A minibinder for an L1 RRM domain-containing protein

The target, from the L1 transposable element RRM domain-containing protein of Pleurodeles waltl: MIRTLALEVRGRFEISNSNQKEIRDLSEVLGQKFDDLAERTAALEVEVSDLRSTTKENREAIQDLKTGEERVQLKLESMENNRRRNNLRFLKVPEVLEGGDLKGLVVRYIKQGVQVGDTEEAIASDIQRVHRDPFRKPPNRDKPRKILVCFHTYTIKERILAAALKKKKPLTVEGTSFEISSDLSSVTLNKQWELGKIIEVLKGLGATAQLKFPASLKVMANNKMYTFSDCRDVDDLIKKLDKGN

The starting minibinder, of 66 residues: GKEEFIERLRELFDDEDDTPDEIREKRGRFLERLGVWGKDYDSPEEAMEVQSAAFRFAKRAIERAQ

In silico complex, binder last:
Amino acid sequence: MIRTLALEVRGRFEISNSNQKEIRDLSEVLGQKFDDLAERTAALEVEVSDLRSTTKENREAIQDLKTGEERVQLKLESMENNRRRNNLRFLKVPEVLEGGDLKGLVVRYIKQGVQVGDTEEAIASDIQRVHRDPFRKPPNRDKPRKILVCFHTYTIKERILAAALKKKKPLTVEGTSFEISSDLSSVTLNKQWELGKIIEVLKGLGATAQLKFPASLKVMANNKMYTFSDCRDVDDLIKKLDKGN
Amino acid sequence: GKEEFIERLRELFDDEDDTPDEIREKRGRFLERLGVWGKDYDSPEEAMEVQSAAFRFAKRAIERAQ
Repeated sequence: MIRTLALEVRGRFEISNSNQKEIRDLSEVLGQKFDDLAERTAALEVEVSDLRSTTKENREAIQDLKTGEERVQLKLESMENNRRRNNLRFLKVPEVLEGGDLKGLVVRYIKQGVQVGDTEEAIASDIQRVHRDPFRKPPNRDKPRKILVCFHTYTIKERILAAALKKKKPLTVEGTSFEISSDLSSVTLNKQWELGKIIEVLKGLGATAQLKFPASLKVMANNKMYTFSDCRDVDDLIKKLDKGN
Repeated sequence: GKEEFIERLRELFDDEDDTPDEIREKRGRFLERLGVWGKDYDSPEEAMEVQSAAFRFAKRAIERAQ
């Protein structure tokens, strides 16, 4: 009886000591894993902080570059339109008629179709350059290429354009119609269109809006006057006016 | 008047053979064609009425051509 009890007590003591060792071993492993995770977490927090700082700097730099690019694009557009100010575009002028003398053809179209008071000799002497655009005729296209006419004197170019625009009917030479227009850049033409579409939106919101040459929008709202060169810049005003409704 | 204005817009945009590029160029030129830039308006409101009508009609004419 006593011997059996002593064996049982000894067996429980040995199991308890083994369990304590296992608990200490597991606790040490868990402590090492926790320390490793804490170090990795701290390193990740530093890396995230650095990435956030770099992202903020990059975002600010991107915004500055966008602003600078917009300024450069506005300058390029202005310079391009100034370079083109003495030019006219002639459309729908048959290519077969030029016979190697495109300048002579243009002078004839100006005198007969537009009917300006200037002499043929005065007009011809003021034309610096004349050519079809594009230089190579596109394949499978019967439409005449446009003619770019570059005048030396701004006032002669403007007089021809003004006379052409006063005509109530299409310009014609020998029964064939043609067109004359300013040589504005495609960027400016697109801006005119985009800004002009906004006029009706602003009218519906109770504002007064007017498109101004070559491509700006003047807006009167709430007794304040605004001027926009880009349709994207109008969005804040539209939102403000829409909230007031 | 308005009838003459509308007829000039139809004439400008009635060419079904226009490419998308030609349509975009016509968008930019219709203001010159219709004399919208060369007029002294009596008021900004008058200018807005003329210009909004011109753009509304041109938009519809381009949509019909496409």

All structures and binding outcomes here are computed, not measured.

The site has a basic patch, where target R89, R141, K143 and K146 pair with acidic residues on the binder's second helix and the preceding loop. It also has a helical face, where target W193 meets the second and third binder helices. The third continues along target E200 and K203 and the strand from T208 to L211. Each design is made from the template, the best sequence so far.

The first design carries E25W and E45D. Binder E25 forms salt bridges with target R89 and K146, while E45 grazes target T208. For predicted binding, the pair is strongly detrimental. No reliable complex emerges, plausibly because tryptophan brings bulk and no charge to a basic patch.

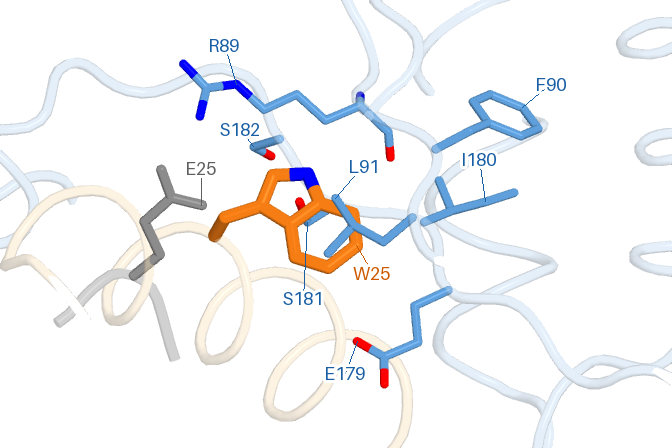
E25W overlaid on the template's pose, with the old side chain gray, the new one orange, and target residues including R89, L91 and S181 blue. Here and below, any dashes link polar atoms that lie close in one sampled model; the text follows the consensus of the predictions, so the two can differ.

The next combines R27K, E32M and F55I. Binder R27 and F55 lie against target W193, and E32 hydrogen-bonds to target S182. The computed outcome, relative to the template, is a large loss. The binder cannot be placed with confidence. Methionine cannot reproduce the carboxylate's hydrogen bonds, and isoleucine lacks an aromatic face, so either may contribute.

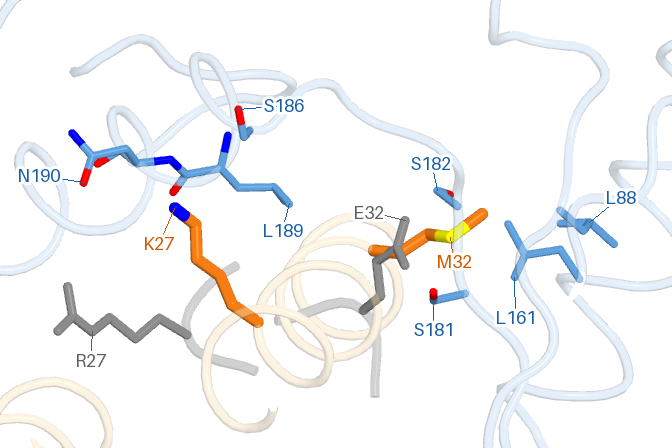
E32M and R27K overlaid on the template's pose, near target L161, S182 and L189.

R8Q, R29E and R33N replace three arginines. Binder R8 and R33 hardly reach the target, while R29 hydrogen-bonds to target S181 near the like charges of R89 and K146. In the model, these mutations render the binder much less sticky. No dependable structure shows why, but removing an apparent repulsion does not ensure a gain.

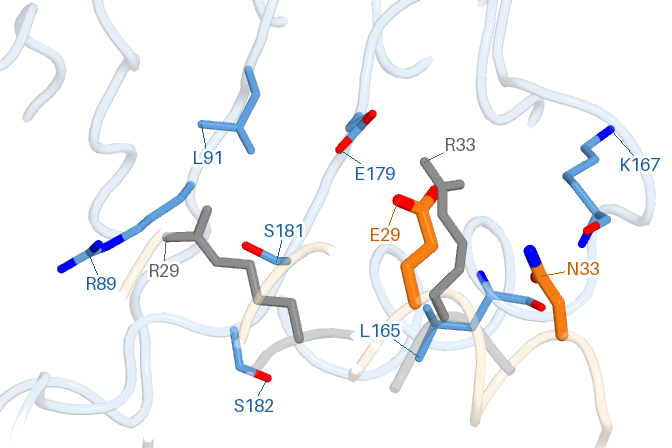
R29E and R33N overlaid on the template's pose, near target R89, E179 and S181.

E25Q, F30Y and E49I alter the binder's salt bridges to target R89 and K146, its packing against W193, and its salt bridge to K203, respectively. What they produce is far weaker predicted binding. The complex is poorly defined, and the loss of charge at binder position 25 is again a suspect.

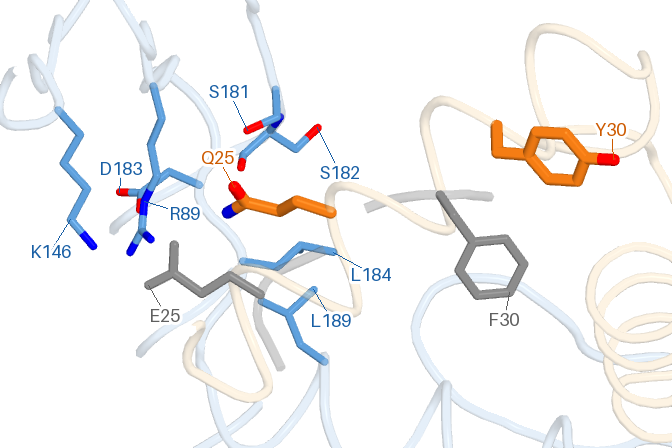
E25Q and F30Y overlaid on the template's pose, near target R89, K146 and L189.

W37F, Q51L and F55K come next. Binder W37 has no lasting contact, Q51 hydrogen-bonds to the backbone of target L211, and F55 covers target W193, G196 and L211. Modelled binding drops sharply. No clear arrangement is found, perhaps because leucine forfeits the hydrogen bond while lysine puts a charge on a nonpolar surface.

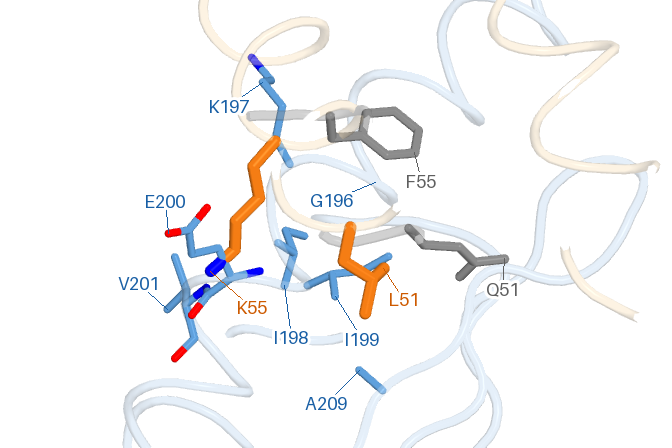
Q51L and F55K overlaid on the template's pose, near target G196, K197, I199 and E200.

Another design joins R8E, M48Q and R56I. Binder R8 skims target K168, M48 rests on target K203, T208 and A209, and R56 pairs with target E200. The prediction is a severe impairment. With no trustworthy pose, the lost salt bridge and a more polar residue at binder position 48 are only candidate causes.

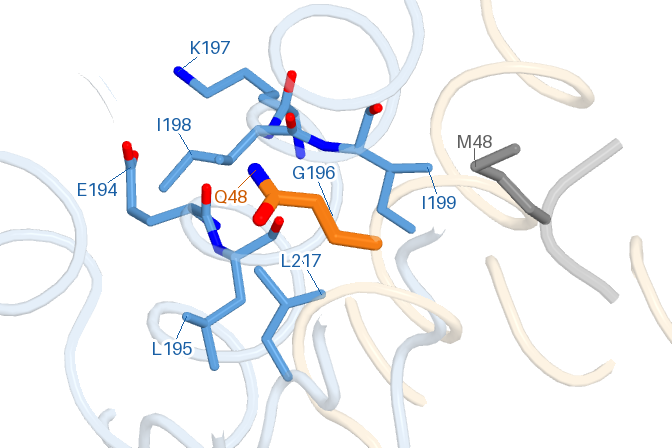
M48Q overlaid on the template's pose, near target L195, I198 and I199.

A47Y and F55Y place tyrosines on the third helix, where binder A47 touches target Q210 and F55 touches target W193, G196 and L211. For computed binding, the combination is highly detrimental, and the starting sequence remains the template. The binding geometry is uncertain, though a ring may not fit where alanine's methyl group sits.

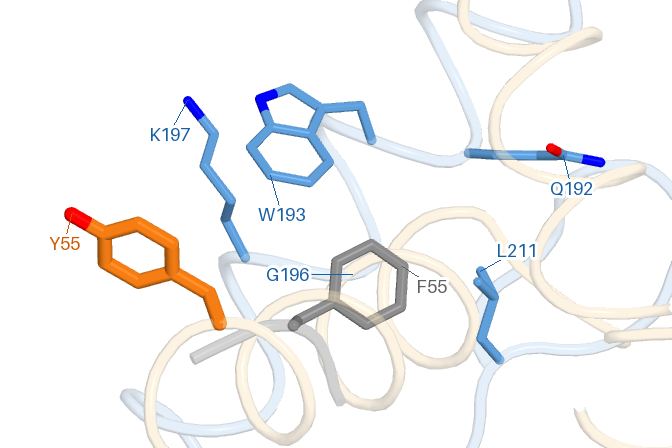
F55Y overlaid on the template's pose, near target W193, G196, K197 and L211.

R27Y and F55Y change two binder residues that meet target W193 from different helices. The predicted outcome is a large gain, and this design becomes the template. Both tyrosines contact W193. Binder Y55 keeps target G196 and exchanges L211 for K197 and E200, while binder R33 gains a hydrogen bond to the backbone of target K167. A ring with a polar tip probably suits a tryptophan bordered by charged residues. Since F55Y occurs in both designs, the preceding loss may stem from A47Y or from the absence of R27Y.

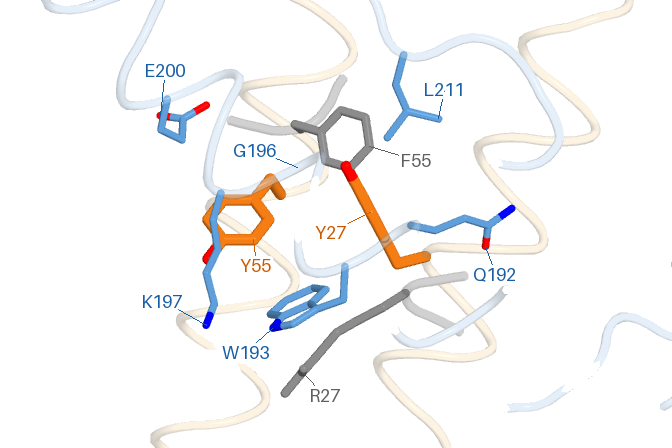
F55Y and R27Y with target Q192, W193, G196, K197 and E200.

R24L, G35E and D40E all fall on the second helix. In the template, binder R24 leans on target W193, while G35 and D40 make no persistent contact. The mutations make the modelled binder stickier, and all are carried forward. Binder L24 retains the W193 contact, E35 lies against target F213 and hydrogen-bonds to its backbone, and E40 stays free. Binder W37 also gains contact with target K166. A nonpolar neighbour for the tryptophan and a new backbone bond could each help.

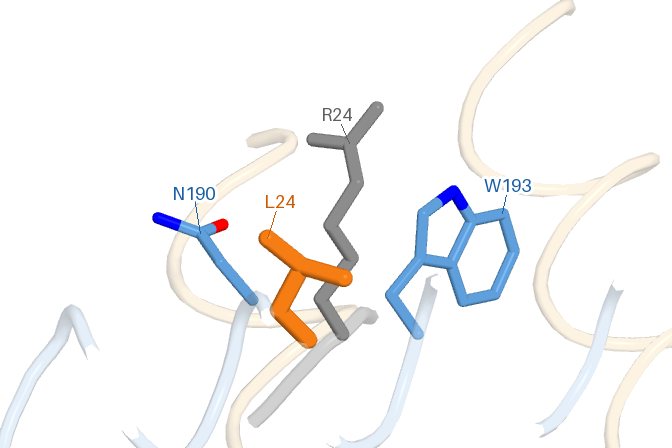
R24L with target N190 and W193.

D17K, E45D and Y55I follow. Binder D17, in the loop, makes a backbone hydrogen bond with target R141, E45 touches target T208, and Y55 spans target W193, G196, K197 and E200. The result is weaker predicted binding. Binder K17 and D45 only brush their partners, whereas I55 keeps the tyrosine's neighbours. Lysine may be repelled by the basic patch, and isoleucine may fit less well than a ring.

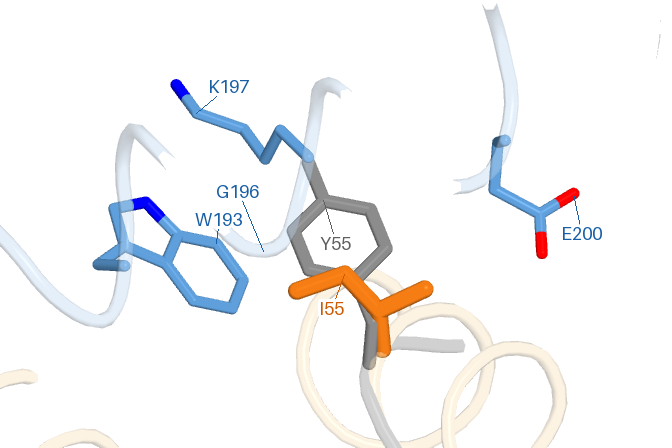
Y55I with target W193, G196, K197 and E200.

R29N and E35M remove two charges. Binder R29 now contacts target L91 and S181 and forms a salt bridge with E179, while binder E35 bonds to target F213. Expected binding drops. Binder N29 hydrogen-bonds to S181 but loses E179 and L91, and M35 touches F213 without the hydrogen bond. Either missing polar interaction could be responsible.

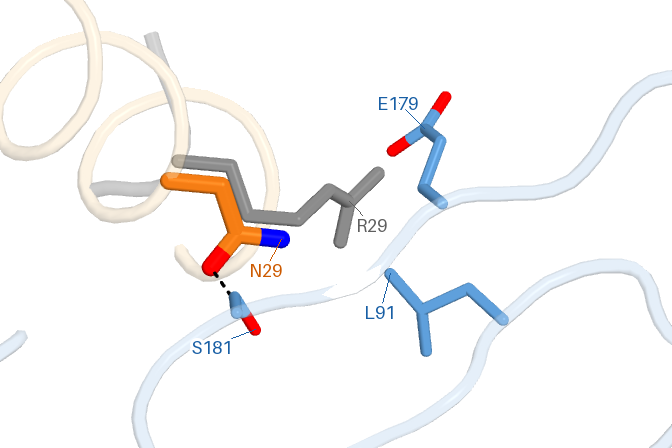
R29N with target L91, E179 and S181.

R29F and Y55T replace that same bridging arginine and the tyrosine beside target W193. For predicted binding, they are detrimental. Binder F29 lies against target E179 and S181 with no charge to offer, and T55 keeps target W193 and K197 but loses G196 and E200. The broken ion pair and reduced coverage are likely costs.

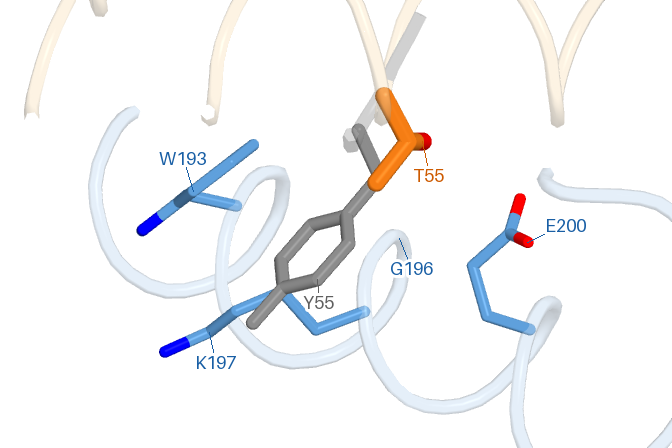
Y55T with target W193, G196, K197 and E200.

Y27R and I62V alter binder Y27, against target Q192 and W193, and binder I62, also against W193. The computed outcome is a wash, and the template is kept. Binder R27 hydrogen-bonds to the backbone of Q192, while V62 scarcely reaches W193. Both positions may be tolerant, or the new bond may offset lost packing.

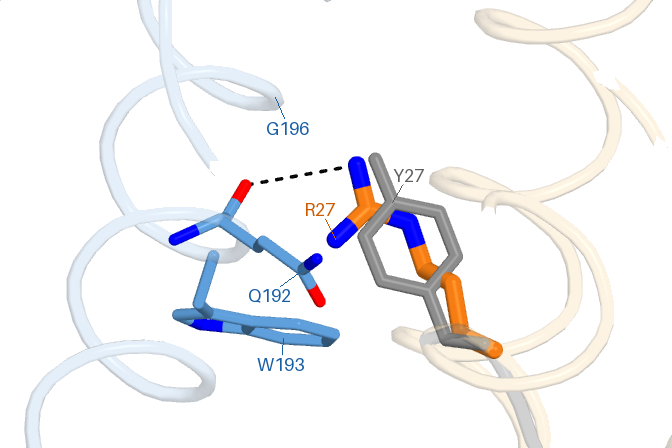
Y27R with target Q192, W193 and G196.

E35D and E49L change the binder glutamates that bond to the target's F213 backbone and K203 side chain. The modelled binder is about as sticky as before, so the template stands. Binder D35 touches F213 without the hydrogen bond, and L49 hardly meets K203. A new hydrogen bond from binder S52 to K203 may compensate, but neither original bond appears essential.

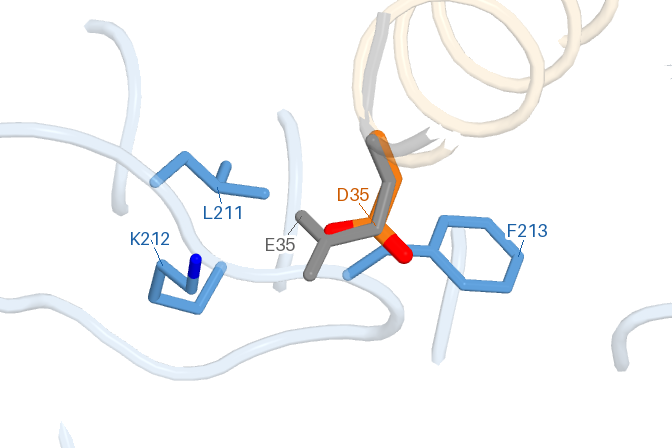
E35D with target L211, K212 and F213.

Y55F and A58K affect binder residues a helical turn apart, both touching target W193. Predicted binding falls steeply. Binder F55 loses target E200, and while K58 contacts W193, binder Y27 no longer does. The long lysine may crowd the tryptophan's surroundings, although its effect cannot be separated from that of the missing hydroxyl.

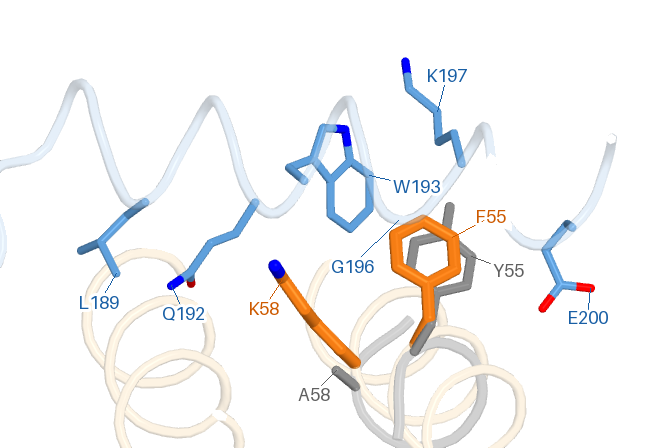
Y55F and A58K with target Q192, W193, K197 and E200.

The best design carries R24L, R27Y, G35E, D40E and F55Y. It has a confidently modelled interface and is predicted to bind far better than the start.

Its sequence: GKEEFIERLRELFDDEDDTPDEILEKYGRFLERLEVWGKEYDSPEEAMEVQSAAYRFAKRAIERAQ

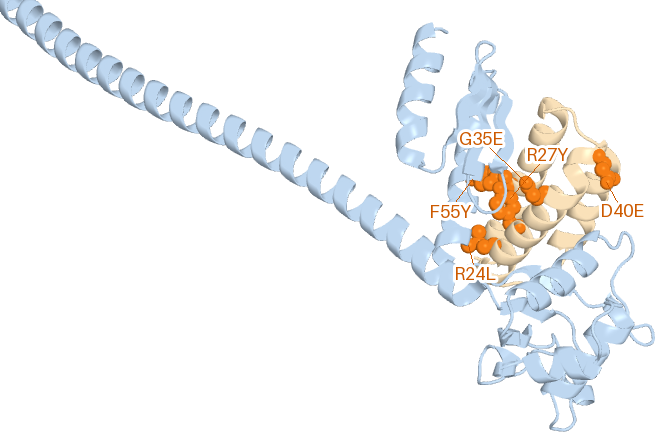
The final complex, with the target pale blue, the binder pale orange and the mutated side chains as orange spheres.

The predictions favor aromatic and nonpolar packing around target W193, supplied by binder L24, Y27 and Y55, with a small residue at 58. Tyrosine at 55 also reaches target E200, and every design that replaces it fares worse, though always alongside other mutations. They also favor acidic binder residues at 15, 18, 22 and 25 facing the basic patch, and arginines at 29 and 56 facing target E179 and E200. Binder E32 and Q51 provide hydrogen bonds to the target backbone, and M48 packs beside the target's strand.

Binder positions 27, 35, 49 and 62 appear to allow some variation. As far as combined mutations can show, the predictions disfavor removing the charge at 25 or 29, putting lysine at 17 or 55, losing the hydrogen-bonding groups at 32 or 51, and adding bulk at 47 or 58.